Designing a minibinder for a Gluconacetobacter tail fiber assembly protein

The surface covered by this binder is a patchwork of strands, loops and helices on a tail fiber assembly protein from Gluconacetobacter, where hydrophobic side chains lie among polar and charged ones. The binder has 72 residues.

Target sequence: MNTHTHRHFFSASENVFLAAAMRERYTVAGSWPEDAVGVTDEVYTVFGGQPPAGQIRGIAADGSPCWVNAPVVQLSLVDQARSALTRAQQTVWAEFGALGDAVPAVWIAYQRALRAIADGTDTASTALPAAPGTEGAR

Starting binder sequence: SLFDEHGMNPYSFRFRRLLGSREGIAEIRRFMREFFPSALEGLEELSLEEQRAFIRNYMELQYNREQARLAQ

Folding the sequences together gives this model.
Amino acid sequence: MNTHTHRHFFSASENVFLAAAMRERYTVAGSWPEDAVGVTDEVYTVFGGQPPAGQIRGIAADGSPCWVNAPVVQLSLVDQARSALTRAQQTVWAEFGALGDAVPAVWIAYQRALRAIADGTDTASTALPAAPGTEGAR
Amino acid sequence: SLFDEHGMNPYSFRFRRLLGSREGIAEIRRFMREFFPSALEGLEELSLEEQRAFIRNYMELQYNREQARLAQ
Repeated sequence: MNTHTHRHFFSASENVFLAAAMRERYTVAGSWPEDAVGVTDEVYTVFGGQPPAGQIRGIAADGSPCWVNAPVVQLSLVDQARSALTRAQQTVWAEFGALGDAVPAVWIAYQRALRAIADGTDTASTALPAAPGTEGAR
Repeated sequence: SLFDEHGMNPYSFRFRRLLGSREGIAEIRRFMREFFPSALEGLEELSLEEQRAFIRNYMELQYNREQARLAQ
């Protein structure tokens, strides 16, 4: 007989963990997933925290959580964004900040887009934005 | 998305760093107060570790639902 009391649930459709103690809070908000199933404390401890380096949480064929390698393109793009952001900050300082000039809106937008990719806020992009000075409409 | 516009993507390095400090949690709670106020009801009565876990899980749920809705 399984004697475990489930403190944690996992929804494969949503790829999230939910605490049993918080179930009423989710239910009042209409947010509790229909496919949530109880999981052991060990499963939650392993897969409910920060992923190992280079990995993300995926869904196994049986609906259980697992670690999968993050897409290689995404990792490369993050590294590219970090490098591009460093160069952009140097350029913006040298051309505008150090002179007391206002930073143009296109450079502000460029740096924000790079930072979003570099810090993982933007996970949808597949290429870096074009640097300013290539075309004025960008 | 709403989350990206406010720097509250729960999978981002920024969000993970925010979860690691009392000041960072306060910033996340300000976002939640505006957009998910019912989730905050009684939350401060929990231990800090329980608050972190709930906030992370709740934000992941709402983010994943929003992304699915936008992809329709």

All structures and outcomes here are computed predictions about the interface, and none has been measured. Each round makes one or more replacements in the parent, meaning the best binder design so far, and compares the variant with it.

Is the Ser38Asn, Leu61Met variant predicted to outperform the starting design at binding?

Result: No, it falls far short. Leu61, on the binder's fourth helix, rests against target Glu14, Val16, Tyr26 and Ser31, while loop residue Ser38 grazes target Ala29. The variant cannot be placed reliably on the target. Flexible methionine may fill leucine's space poorly, but either replacement could be responsible.

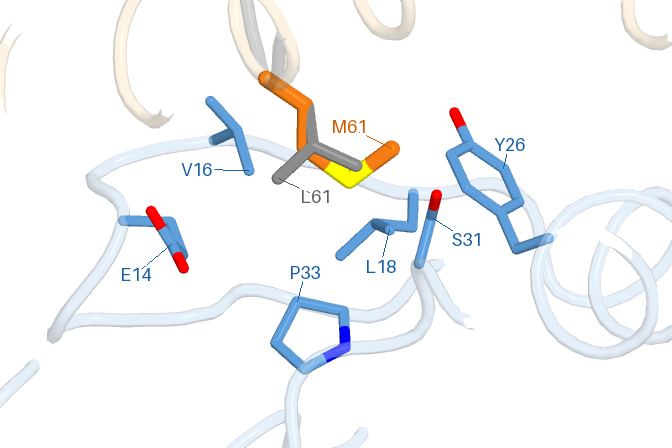
Leu61Met, laid onto the parent's pose near target Glu14, Val16, Tyr26 and Ser31, with the old side chain gray, the new one orange and target residues blue. These views use one predicted model apiece and draw its polar contacts as dashes; the discussion ignores those that don't recur across predictions.

Is Ala53Glu expected to bind the target worse?

Result: No, far better, and it becomes the parent. Ala53, on the fourth helix, scarcely reaches target Tyr44. Glutamate lies against that tyrosine and forms hydrogen bonds to both it and target His8. The longer side chain apparently carries an acceptor to polar groups that alanine's methyl cannot engage.

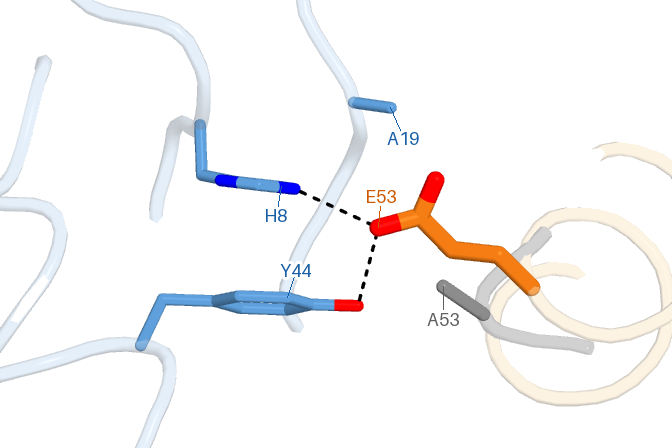
Ala53Glu with target His8, Ala19 and Tyr44.

Does Pro10Leu with Glu53Ala weaken or strengthen the predicted association?

Result: It weakens it greatly. Loop position 10 has no lasting target contact with either side chain. Returning position 53 to alanine removes the hydrogen bonds to target His8 and Tyr44, and the binder shifts, bringing its Ser38 against target Ala29 and its Tyr58 against target Ser31. Given the previous round, losing glutamate is the likely cause, though the proline may matter too.

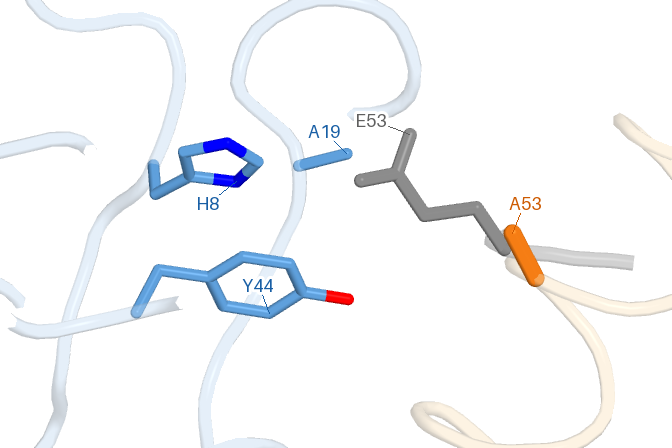
Glu53Ala with target His8, Ala19 and Tyr44.

Would the Gln62Met, Asn64Arg variant be expected to bind less well than the parent?

Result: Yes, much less well. Both positions are on the fourth helix, and position 62 only brushes target Ser31 before and after. Asn64 hydrogen-bonds to the backbone of target Glu14 and Asn15, whereas arginine leans on Asn15 and brings positive charge near target Arg57. Binder Glu53 also loses its bond to target His8. Lost hydrogen bonds and charge repulsion plausibly both contribute.

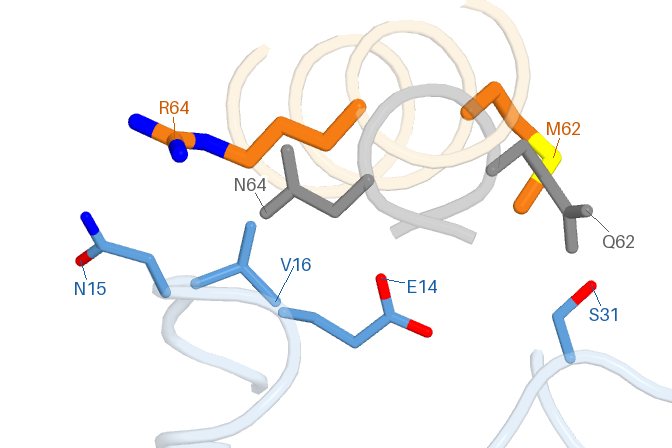
Asn64Arg and Gln62Met with target Glu14, Asn15, Val16 and Ser31.

Does Ser38Ala outperform the parent in predicted binding?

Result: No, they perform alike, and the parent stays. Alanine settles against target Ala29, which serine only grazes, but this small nonpolar contact seems to add little by itself.

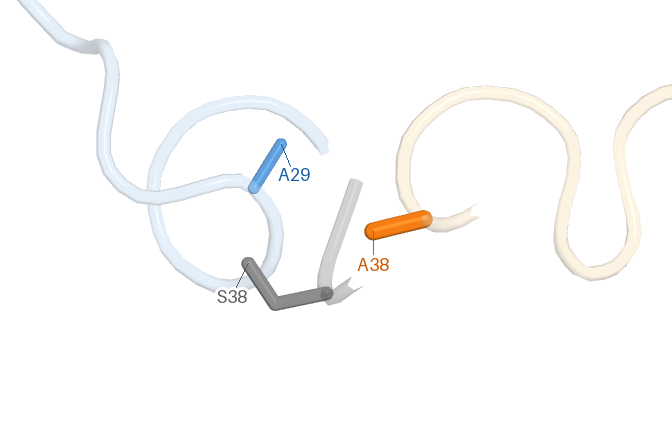
Ser38Ala beside target Ala29.

Is the Arg16Met, Asn57Asp, Leu61Arg variant predicted to bind worse?

Result: Yes, far worse. In the parent, Arg16 on the second helix skims target Gly49, Gln50 and Pro51, Asn57 on the fourth lies against target Phe17, and Leu61 covers target Val16 and Tyr26. No dependable bound arrangement emerges for the variant. Placing charges against these hydrophobic residues is probably costly, although the replacements are not tested separately.

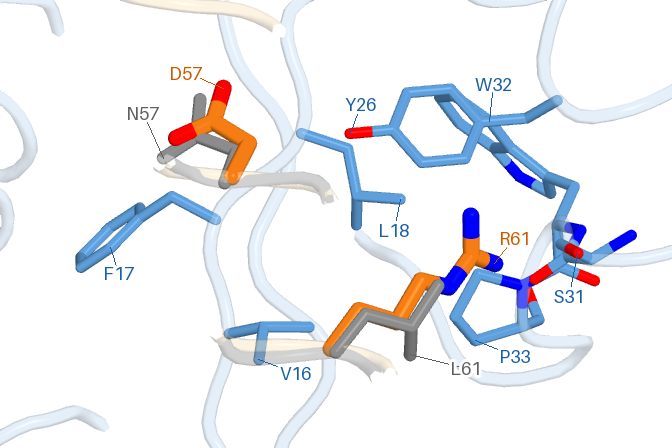
Leu61Arg and Asn57Asp, laid onto the parent's pose near target Val16, Phe17, Tyr26 and Ser31.

Does Leu61Asn alone weaken or strengthen the modelled association?

Result: It weakens it sharply. Exchanging just this leucine, with its packing against target Glu14, Val16, Tyr26 and Ser31, leaves the whole binder's placement uncertain. Asparagine is roughly similar in shape but polar, which suggests that the site depends on hydrophobic contact.

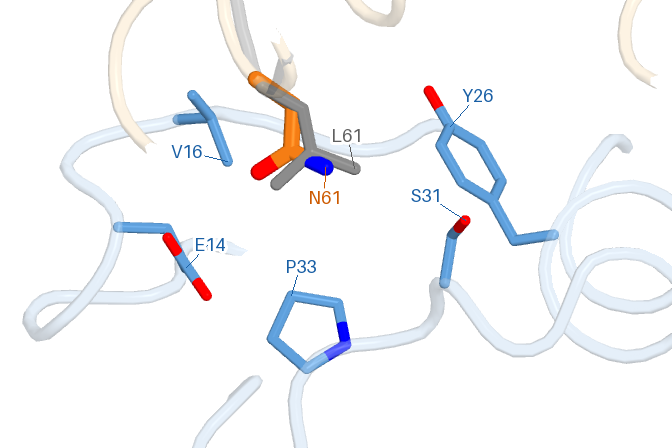
Leu61Asn, laid onto the parent's pose near target Glu14, Val16, Tyr26 and Ser31.

Would Leu61Gln be predicted to bind less well than the parent?

Result: Yes, less well. Glutamine keeps leucine's packing against target Val16, Tyr26 and Ser31 and adds hydrogen bonds to target Glu14 and Ser31. Its extra reach may explain why it suffers less than asparagine. Even so, the new bonds apparently fail to repay the cost of taking an amide out of water.

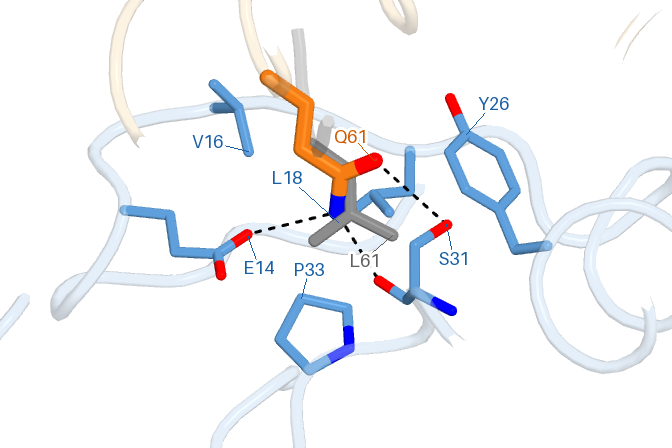
Leu61Gln with target Glu14, Val16, Tyr26 and Ser31.

Is the Arg56Met, Tyr58Trp, Leu61Ile variant expected to outperform the parent at binding?

Result: No, it underperforms by a wide margin. Along the parent's fourth helix, Arg56 just reaches target Gly48, while Tyr58 and Leu61 both press on target Tyr26. The variant has no trustworthy placement. A larger ring and a side chain branched nearer the backbone might spoil the fit, so hydrophobicity alone may be insufficient, but no single replacement can be blamed.

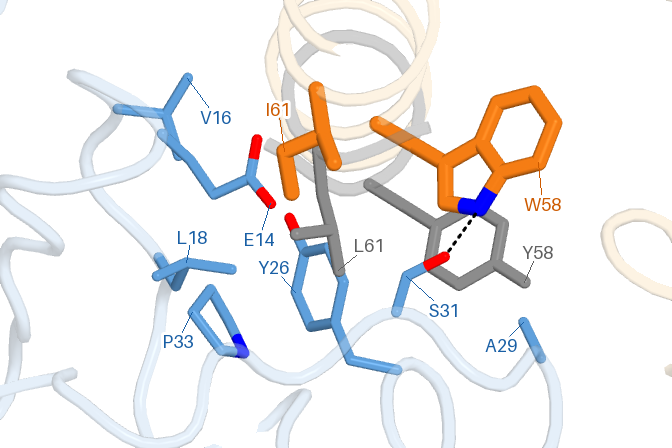
Leu61Ile and Tyr58Trp with target Val16, Tyr26, Ala29 and Ser31.

Is the Ser38Ala, Leu43Phe, Arg56Lys variant going to bind worse in the prediction?

Result: No, better, and all three replacements pass into the new parent. Lys56 hydrogen-bonds to the backbone of target Gly48, which arginine only brushes in the outgoing parent. Ala38 rests on target Ala29, while loop residue Phe43 has less contact with target Arg25 than leucine does. Elsewhere, binder Leu46 gains contact with that arginine and binder Tyr58 bonds to target Ser31. Since Ser38Ala alone is neutral, the gain probably involves one or both of its companions.

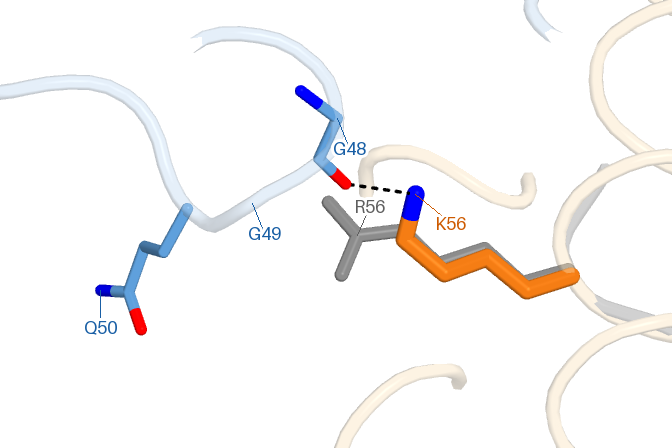
Arg56Lys with target Gly48, Gly49 and Gln50.

Does Leu40Val with Gln62Met weaken or strengthen the computed association?

Result: It strengthens it, and both are carried forward. Loop position 40 stays in glancing contact with target Arg25. Met62 gives up glutamine's hydrogen bond to target Ser31, while binder Tyr58 gains packing against that serine. Binder Leu46 leaves target Arg25, binder Asn64 loses its bond to the backbone of target Asn15, and binder Lys56 nears the like charge of target Arg57. These contacts do not readily explain the gain. The outcome does hint that Asn64Arg was the harmful partner when Gln62Met appeared earlier.

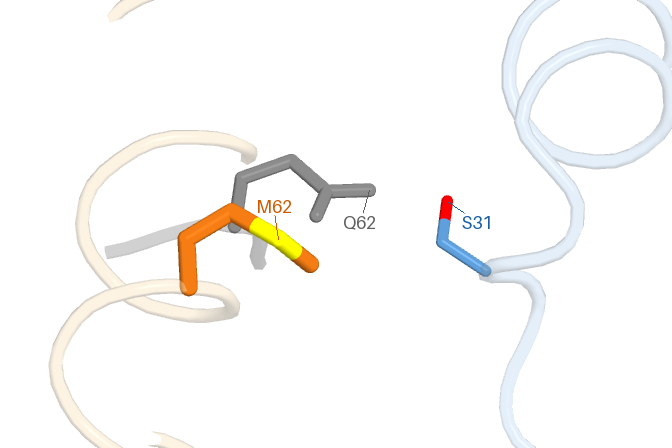
Gln62Met beside target Ser31.

Would the Tyr11Gly, Ala39Leu, Glu41Arg variant be expected to bind less well than this parent?

Result: Yes, far less well. All three lie in loops. Glycine loses tyrosine's faint contacts with target Asn15 and Arg57. Positions 39 and 41 keep their backbone hydrogen bonds to target Arg25, and Leu39 adds packing against target Arg25 and Ala29 as binder Ala38 loses its contact with the latter. A floppier loop or added positive charge near Arg25 could hurt, but the contacts leave the cause open.

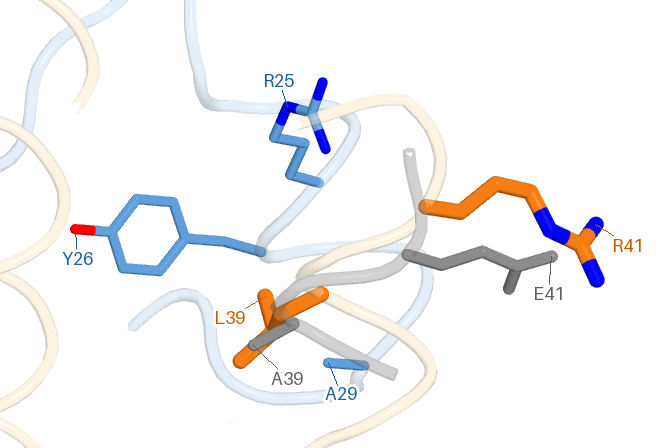
Ala39Leu and Glu41Arg with target Arg25, Tyr26 and Ala29.

Does Glu60Tyr outperform the parent in modelled binding?

Result: No, it does far worse. Glu60, on the fourth helix, forms a salt bridge with target Arg57, whereas tyrosine merely grazes target Val16. The bonds from binder Glu53 to target His8 and from binder Lys56 to target Gly48 also vanish. The charge pair thus appears to help hold this stretch of helix in position.

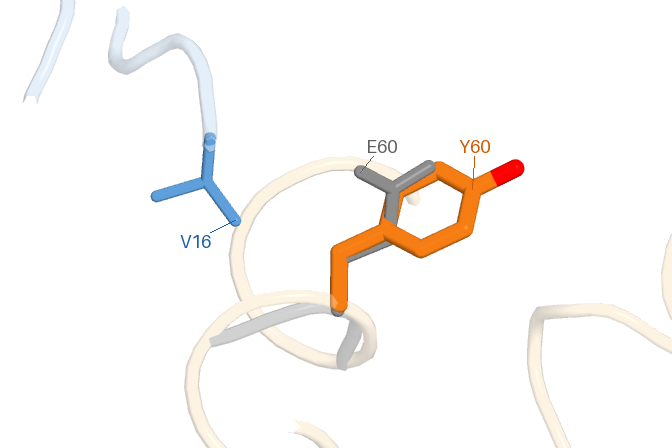
Glu60Tyr near target Val16, with the parent laid onto the variant's pose.

Is the Phe13Asn, Arg16Glu, Leu61Phe variant predicted to bind worse?

Result: Yes, much worse. On the second helix, Phe13 and Arg16 lightly touch target Asp119 and Gln50, respectively, while Leu61 is nestled against target Val16 and Tyr26. The variant's bound position is unresolved. Phenylalanine may be too bulky for leucine's site, though the other replacements could also disturb the binder.

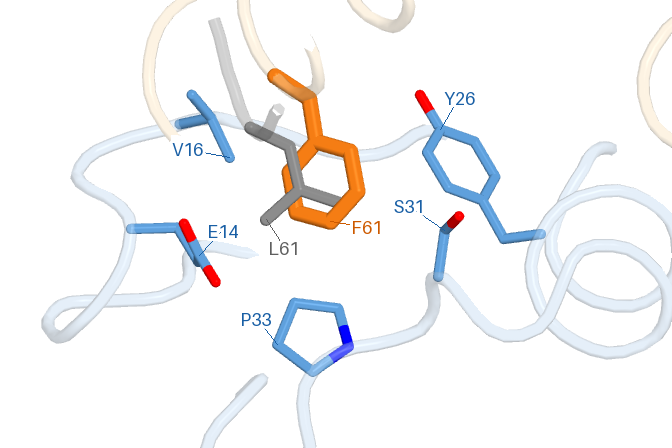
Leu61Phe with target Glu14, Val16, Tyr26 and Ser31.

Do Phe43Asp, Leu46Glu and Leu61Gln together weaken or strengthen the predicted association?

Result: They weaken it. Both new loop acids form salt bridges with target Arg25, replacing Phe43's light touch there and Leu46's packing against target Met22. Gln61 again bonds to target Glu14 and Ser31, but lacks leucine's contact with target Tyr26. Binder Arg16 and Asn64 gain hydrogen bonds, while binder Glu41 loses its backbone bond to target Arg25. As with Leu61Gln alone, added polar contacts seem a poor trade for hydrophobic ones.

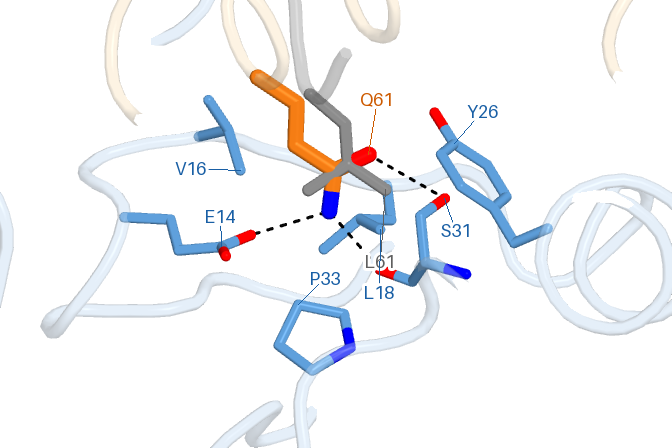
Leu61Gln among target Glu14, Val16, Tyr26 and Ser31.

Would Asp4Gln be predicted to bind less well than the parent?

Result: No, about as well, and the parent is retained. Asp4, on the first helix, lies against target Thr121, while glutamine finds no consistent partner. That contact therefore looks dispensable.

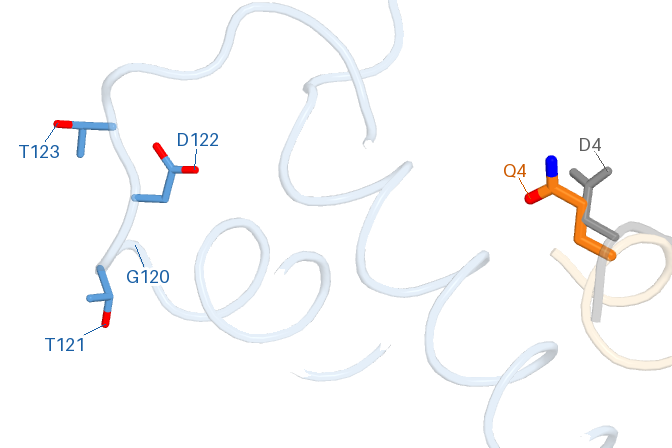
Asp4Gln with target Gly120, Thr121, Asp122 and Thr123.

Is the Ser12Asn, Glu60Ile, Leu61Arg variant expected to outperform the parent at binding?

Result: No, it underperforms heavily. The parent's loop residue Ser12 sits against target Gly120, Glu60 pairs with target Arg57, and Leu61 covers target Val16 and Tyr26. No reliable complex is obtained for the variant. Removing the acid and putting a charge in leucine's place probably both hurt, given the single replacements at those positions.

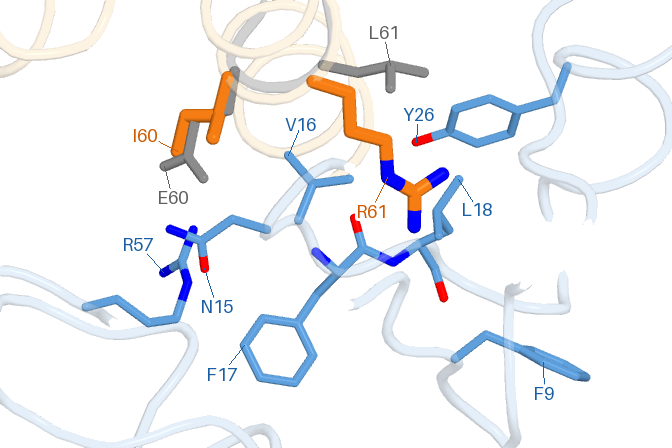
Leu61Arg and Glu60Ile, laid onto the parent's pose near target Val16, Phe17, Tyr26 and Arg57.

The best design of the series carries Ser38Ala, Leu40Val, Leu43Phe, Ala53Glu, Arg56Lys and Gln62Met. It is predicted to bind far better than the starting design, and its interface is modelled with confidence.

Final binder sequence: SLFDEHGMNPYSFRFRRLLGSREGIAEIRRFMREFFPAAVEGFEELSLEEQREFIKNYMELMYNREQARLAQ

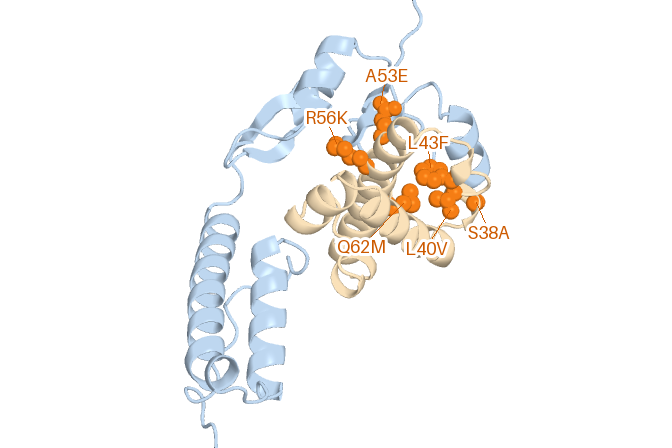
The whole final complex, with the target pale blue, the binder pale orange and side chains that differ from the start as orange spheres.

For this target, the predictions favor an interface carried by the binder's fourth helix. They favor leucine at position 61, against target Glu14, Val16, Tyr26 and Ser31, glutamate at 53 to hydrogen-bond with target His8 and Tyr44, and glutamate at 60 to pair with target Arg57. Single replacements support each of these choices. Binder Phe54, against target Met22, Arg25 and Tyr26, and binder Arg65, paired with target Glu14, also sit in the interface but are never varied.

With less certainty, because the evidence comes from combined replacements, the predictions favor lysine at 56 and asparagine at 64 to bond with the target's backbone, tyrosine at 58 against target Tyr26, and leucine at 46 against target Met22. Ala38, Val40, Phe43 and Met62 belong to favorable combinations without proven merit of their own, and position 4 accepts either aspartate or glutamine.

The predictions disfavor polar side chains at 61, and variants with charged or differently shaped hydrophobic residues there also fare poorly, though always alongside other replacements. They likewise argue against removing the acid at 53 or 60, probably against arginine at 64, and against giving up well-fitted hydrophobic packing simply to add hydrogen bonds or salt bridges.